Q: What chemical problem does this site pose?

A: The target, a UTRA domain-containing protein from Kribbella, offers exposed strand edges amid arginines, acidic residues and nonpolar patches. A binder has to satisfy backbone hydrogen bonds while fitting its side chains to that mixed surface. The structures and binding effects discussed here, however plausible, are computed rather than measured.

Q: The target's sequence is: MPSRCLPISIRVAHRAALQIPTGTAIQARNRLRWVDDEPHQLSDSYFPPFVTDGNDLFWNPSDLGVQGGLLAATGHKQVRWHDTLTARMPSADESQRLMMAPGTPLLIHTRVGYDAEGRPVRYMVSRMAADRVEVSYDLNTDD

The starting minibinder, our first baseline, is: MKPIYSKAKVEEIIDDDGDIIYNTVTAIYYKDDDGDDYFVDPEDDNPNIRYIIRNGRSLSSLSR

Computed backbone of the complex, before any changes:
């Protein structure tokens, strides 16, 4: 049995976040990030068709971060984000993929990015072992 | 800081709701000898977030 399926709540959440109907084909970009020989983050990103249609960049499987960011390179600049941070105990699959110690909570960071027209352009879900990864923000007070 | 490692492949997946998802499966990481090891989301055009690595790994293995 494949153990790589996302939990149902994560799969449903991307449709709500992107405001798209059931049956719409979308581009997902799934990442397992490693530091040395340890996995630290499962990061899944979902994009609506108006962002990905006709844009060959989304079909490139390589890490595009050094090339100026995926959305900026496509002209779909984010101007607002909505982030959530939650915690829960991992599924067996999550614990195995992240090599988590027993009893370790999963830290979950989500982000919805919006363009200047208020449209969601990206939904991101990142899952991390709470004892190994810290989410750090730098925020300005005059925005 | 530059990514040290990246692997990828492209898959087509039909989820339980009948949606078609085009996945890339990638493993990437960063190591920064100038400070705490961290990674950012390389696919975000404004990465105001850092994911700081804090675990049972010794600082000497991360800061050399």

How do they meet?

A: In the model, the binder's second strand pairs with the target from Ile26 to Trp34, and its third strand runs along the target's Glu134 to Ser136. An acidic binder loop lies between these strands.

Q: With asparagine in place of Ile53, how does the binder compare with the baseline?

A: It is predicted to bind comparably, so the baseline stays. In the third strand, isoleucine rests against the target's Val35 and His40, whereas asparagine hydrogen-bonds to His40. The polar contact may make up for the lost nonpolar one.

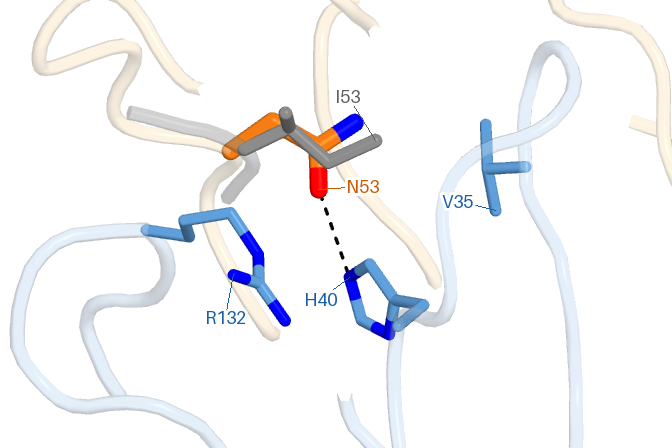
Asparagine in place of Ile53 near the target's Val35, His40 and Arg132, with the old side chain gray, the new one orange and target residues blue. Dashes in these pictures mark polar contacts in a single prediction; only those that persist from model to model count as bonds in the text.

Q: Is glutamate in place of Pro42 tolerated without loss of affinity?

A: Yes, and predicted affinity even improves. This loop proline lies against the target's Arg33 and Asp63. Glutamate forms salt bridges with the target's Arg31 and Arg33 and touches Gly65, so the gain plausibly comes from bringing negative charge to a positive patch. This design becomes the baseline.

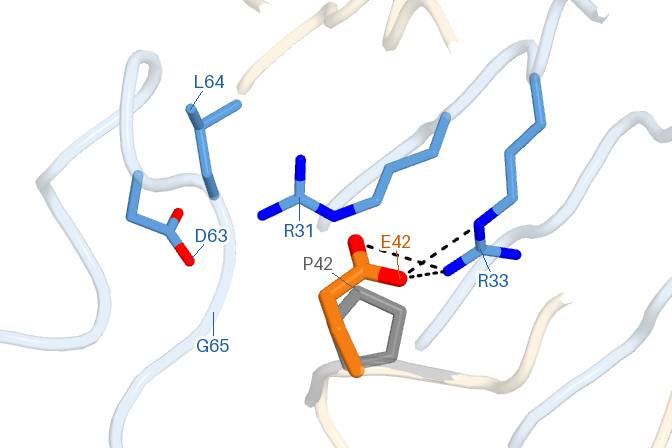
Glutamate in place of Pro42, with the target's Arg31, Arg33, Asp63 and Gly65.

Q: Would valine in place of Phe39 be worth keeping?

A: Not especially, as computed binding barely changes. The ring extends from a loop to the target's Arg33, Val35, His40 and Gln41, while the shorter valine only grazes Val35 and Gln41. That broad coverage seems dispensable, though the baseline keeps phenylalanine.

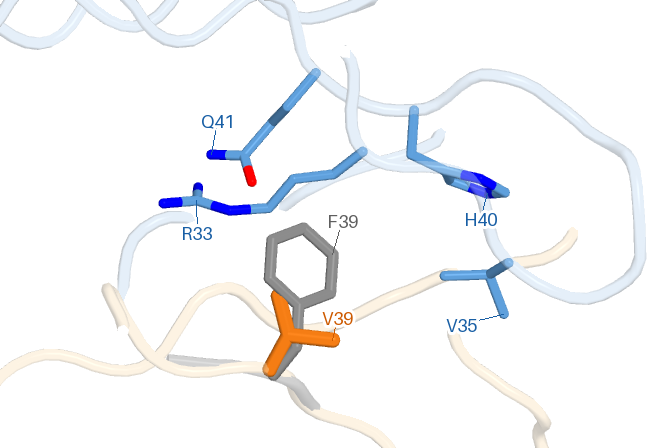
Valine in place of Phe39, with the target's Arg33, Val35, His40 and Gln41.

Q: How does a design with arginine in place of Tyr30 compare?

A: It is expected to bind worse and is set aside. In the second strand, tyrosine lies against the target's Arg33 and Val35, hydrogen-bonds to Arg33, and pairs its backbone with Trp34 and Asp36. Arginine holds no lasting contact at all. Repulsion from the target's Arg33 may help unseat this end of the strand.

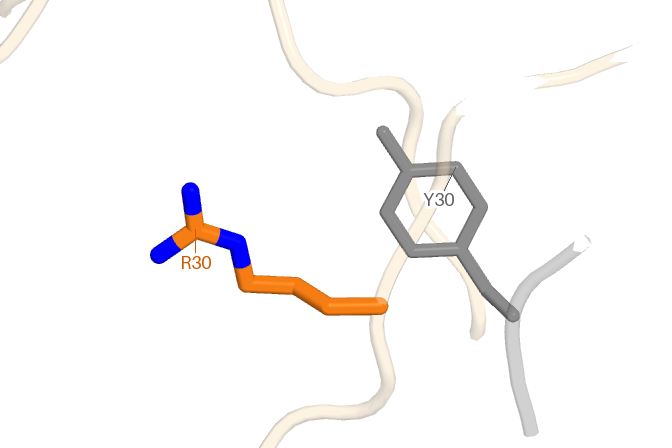
Arginine in place of Tyr30, with the old binder laid onto the new pose and no target residue near enough to draw.

Q: Is histidine in place of Asp19 tolerated?

A: Yes, with predicted affinity about the same and no change of baseline. At the start of the second strand, aspartate forms a salt bridge with the target's Arg15 and a hydrogen bond to the Gly23 backbone. Histidine gives these up but still touches the target's Thr22 and Gly23, suggesting that the polar links add little.

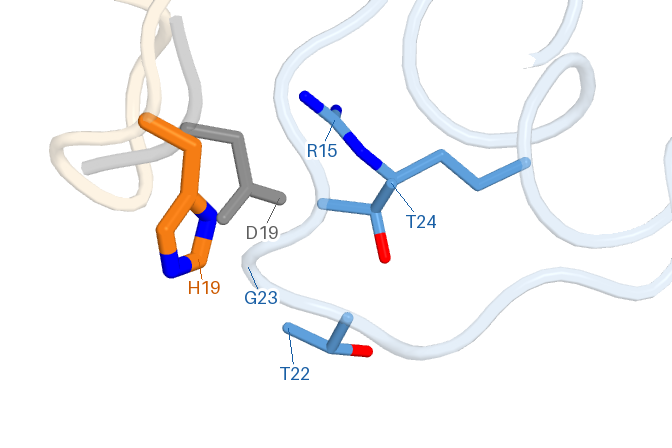
Histidine in place of Asp19, with the target's Arg15, Thr22 and Gly23.

Q: Would arginine in place of Phe39 be worth adopting?

A: No, predicted binding declines. The model cannot place this binder with confidence, so its new contacts are unknown. Since valine is tolerated, losing the ring is an unlikely explanation by itself. A positive charge beside the target's Arg33 is a more plausible one.

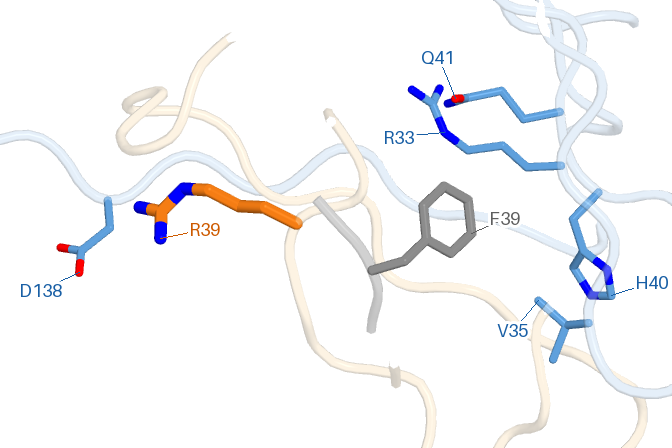
Arginine in place of Phe39, laid onto the earlier design's pose, with the target's Arg33, Val35, His40 and Gln41.

Q: With valine in place of Asp44, how does binding compare?

A: It is predicted to be similar, and the baseline keeps aspartate. That residue, in the acidic loop, hydrogen-bonds to the target's Gln78 and forms salt bridges with Arg111 and Arg122. Valine instead leans on the target's Trp81. Meanwhile the binder's Asp41 picks up the target's Arg111, which may compensate, although other salt bridges from the loop disappear.

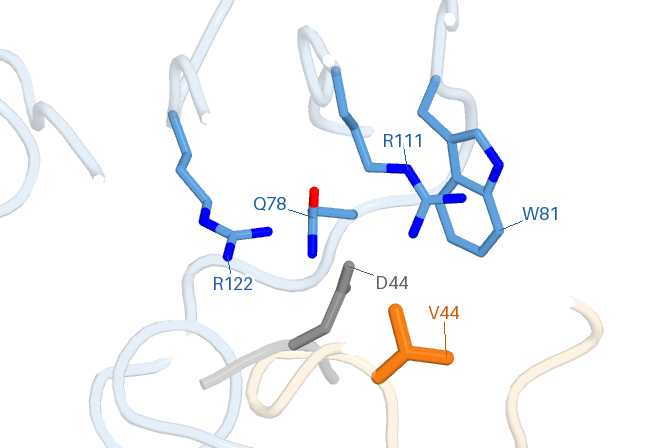
Valine in place of Asp44, with the target's Gln78, Trp81, Arg111 and Arg122.

Q: Does affinity survive tryptophan in place of Tyr22?

A: Yes, computed affinity is essentially unchanged, so tyrosine stays. Either ring reaches from the second strand to the target's Trp59. Tryptophan trades side-chain contact with the target's Ala25 for Ala28, and keeps the backbone bond to Ala28 while losing that to Ile26. The larger ring seems to bring no net benefit.

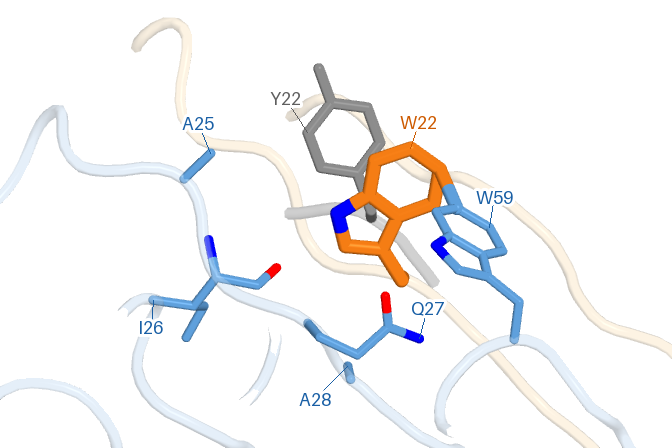
Tryptophan in place of Tyr22, with the target's Ala25, Ile26, Ala28 and Trp59.

Q: Would arginine in place of Asp41, aspartate in place of Glu43 and glutamine in place of Arg57 be worth keeping together?

A: No, modelled binding weakens. Asp41 forms salt bridges with the target's Arg33 and Arg122, whereas arginine only brushes Arg33. Glu43 reaches the target's Arg29, Arg31, Arg122, Ser45 and Leu70, but the shorter aspartate retains only Arg122. Loop position 57 goes from faint contact to nothing steady. A poorer charge match in the acidic loop is a likely cause, but no single substitution can be blamed.

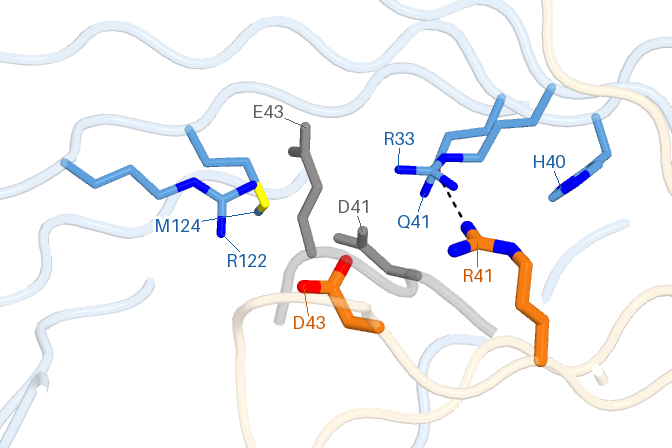
Aspartate in place of Glu43 and arginine in place of Asp41, with the old binder laid onto the new pose, near the target's Arg33, His40, Gln41 and Arg122.

Q: How does methionine in place of Asp32 compare with the baseline?

A: It is predicted to bind better and becomes the new baseline. Just past the second strand, the binder's aspartate sits close to the target's Asp36, a like charge. Methionine keeps the backbone hydrogen bond to that residue and settles against the target's Val35. Both the relief of repulsion and the added nonpolar contact may contribute.

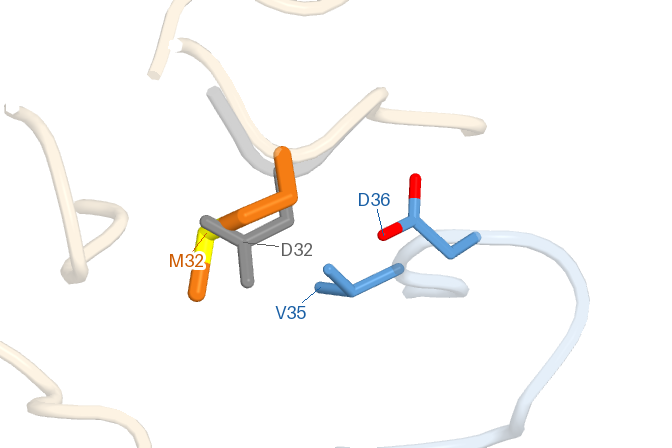
Methionine in place of Asp32, with the target's Val35 and Asp36.

Q: Are arginine in place of Val10, arginine in place of Tyr29 and aspartate in place of Asn46 tolerated together?

A: Yes, expected affinity rises, and all three join the baseline. In the first strand, position 10 shifts its contact from the target's Pro61 to Trp59. In the second, the new Arg29 stays against the target's Trp34 and adds a salt bridge with Asp37. In the acidic loop, Asp46 stays against the target's Trp81 and adds a salt bridge with Arg111. Better charge pairing could explain the gain, but the individual contributions are unknown.

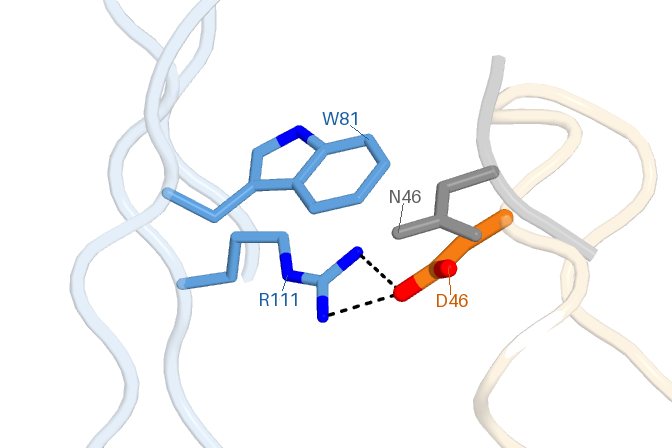
Aspartate in place of Asn46, with the target's Trp81 and Arg111.

Q: Would leucine in place of Thr24 be worth keeping?

A: Not particularly, since predicted binding hardly moves. Both residues pair the second strand's backbone with the target's Ala28 and Asn30. Leucine also reaches the target's Arg29, Trp59 and Pro61, yet the extra contact brings no clear advantage, and threonine stays.

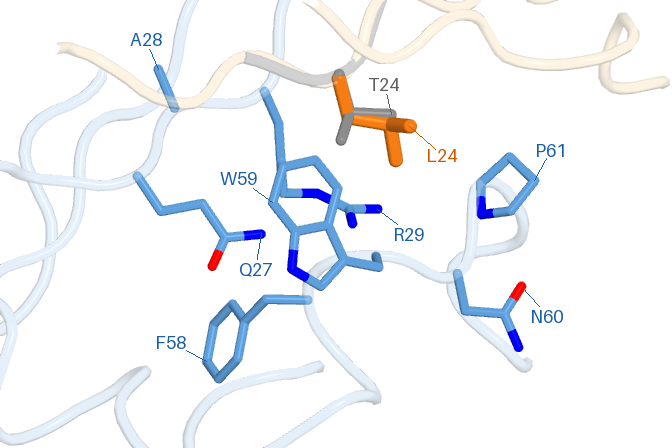
Leucine in place of Thr24, with the target's Ala28, Arg29, Trp59 and Pro61.

Q: With asparagine in place of Asp44, how does the design compare?

A: It is predicted to bind far worse and is dropped. Asparagine has nearly the same shape, and keeps the hydrogen bond to the target's Gln78 and the contact with Trp81. Being neutral, it loses the salt bridges with the target's Arg111 and Arg122. That suggests charge matters in this baseline, although the earlier one tolerates neutral valine.

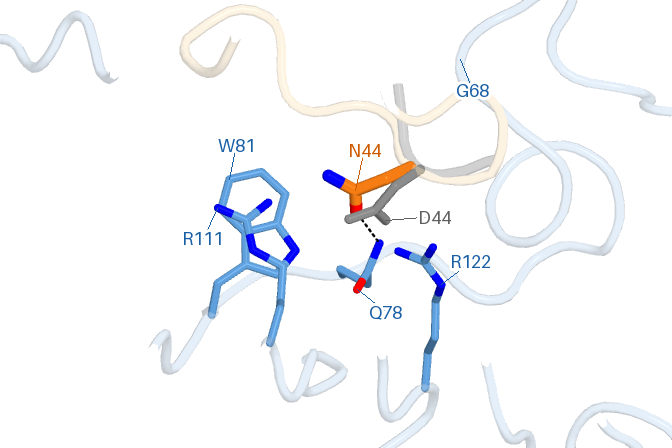
Asparagine in place of Asp44, with the target's Gln78, Trp81, Arg111 and Arg122.

Q: Is leucine in place of Arg54 tolerated without loss of affinity?

A: No, computed affinity falls, so arginine stays. Just beyond the third strand, either residue lies along the target from Asp131 to Glu134 and pairs its backbone with Arg132. Leucine cannot make arginine's hydrogen bond to the backbone of the target's Ala130, and it is less suited to the acidic neighbours. Either may account for the loss.

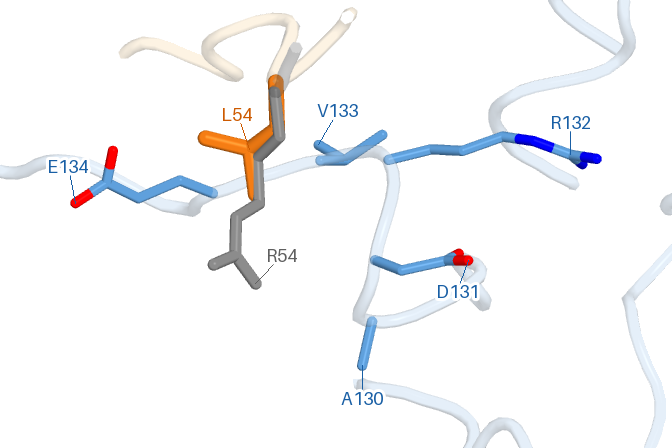
Leucine in place of Arg54, with the target's Ala130, Asp131, Arg132, Val133 and Glu134.

Q: Would valine in place of Asp44 be worth adopting in the present baseline?

A: No, this time predicted binding declines. Valine touches the target's Arg122 but loses the salt bridges to it and Arg111, along with the Gln78 and Trp81 contacts. The binder's Asp41 gains no compensating bridge here, so the value of this charge seems to depend on the surrounding design. The contacts do not explain why asparagine costs more than valine.

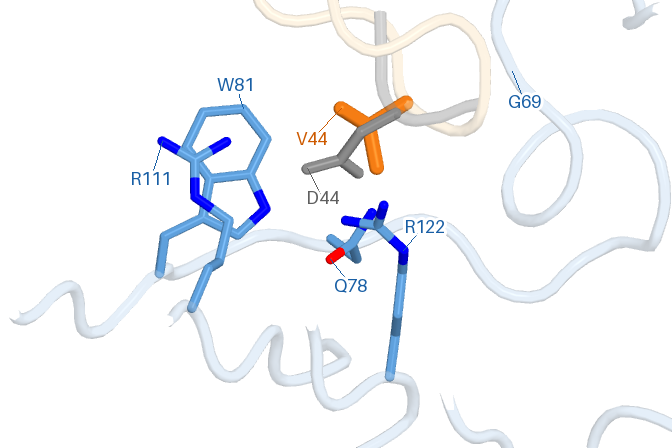
Valine in place of Asp44, with the target's Gln78, Trp81, Arg111 and Arg122.

Q: How does glutamate in place of Ile28 compare?

A: It is expected to bind far worse and is not kept. In the second strand, isoleucine lies against the target's Arg31 and Arg33, with its backbone paired to Leu32 and Trp34. Glutamate preserves all this and adds salt bridges to those arginines, so its own contacts do not explain the loss. It may crowd the acidic loop, as the binder's Asp41 loses its bridge to the target's Arg33. Glutamate also favors strands less than isoleucine does.

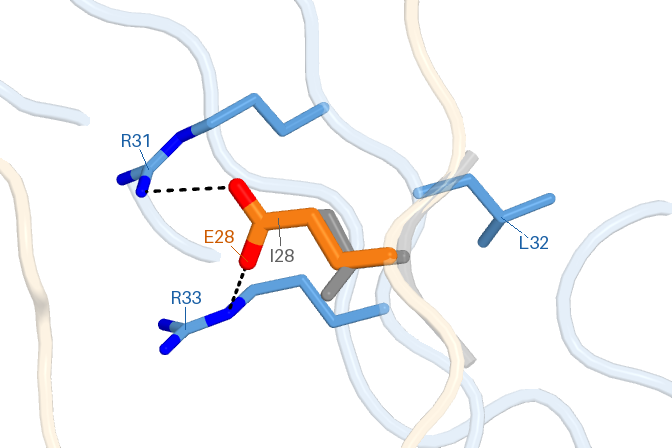
Glutamate in place of Ile28, with the target's Arg31, Leu32 and Arg33.

Q: Is tryptophan in place of Ile28 tolerated?

A: No, predicted affinity drops sharply. The backbone pairing and the contact with the target's Arg31 remain, but the ring touches Asp63 and leaves Arg33. With both an acid and a bulky aromatic faring badly, this position probably suits a compact, branched, nonpolar side chain.

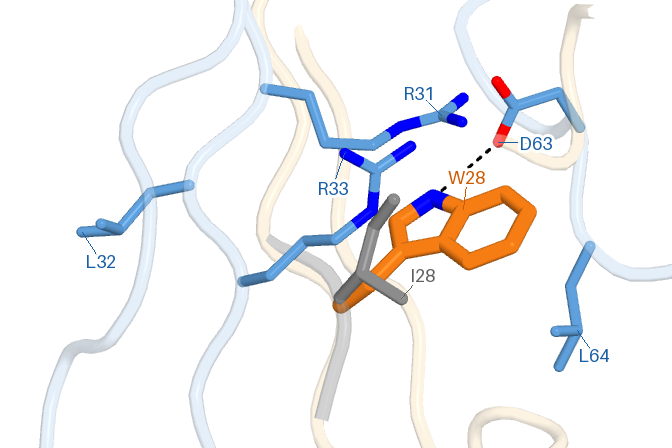
Tryptophan in place of Ile28, with the target's Arg31, Leu32, Arg33 and Asp63.

Q: Which design is best overall?

A: The one combining Arg10, Arg29, Met32, Glu42 and Asp46. It is predicted to bind far better than the starting binder, with a confidently modelled interface.

Its sequence is: MKPIYSKAKREEIIDDDGDIIYNTVTAIRYKMDDGDDYFVDEEDDDPNIRYIIRNGRSLSSLSR

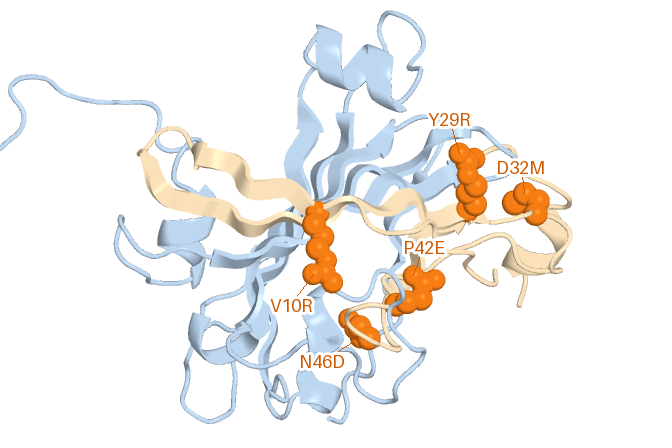
The whole final complex, with the target pale blue, the binder pale orange and the side chains that differ from the start as orange spheres.

Q: What does this target want from a binder?

A: The predictions favor backbone pairing along both target strands, with an acidic loop facing the target's Arg29, Arg31, Arg33, Arg111 and Arg122. On the binder, that means glutamate at 42 and, in the final setting, aspartate at 44. Asp41, Glu43 and Asp46 fit this pattern, though they are only varied in groups, as are the binder's Arg10 and Arg29.

Elsewhere, the models favor compact isoleucine at binder position 28, tyrosine at 30, neutral methionine at 32 and arginine at 54. Positions 19, 22, 24 and 53 each accept an alternative without predicted gain, and 39 accepts a smaller nonpolar residue.

They disfavor arginine at 30 or 39, near the target's Arg33, and an acid at 32, beside the target's Asp36. They also weigh heavily against glutamate or tryptophan at 28, even though glutamate makes new salt bridges there.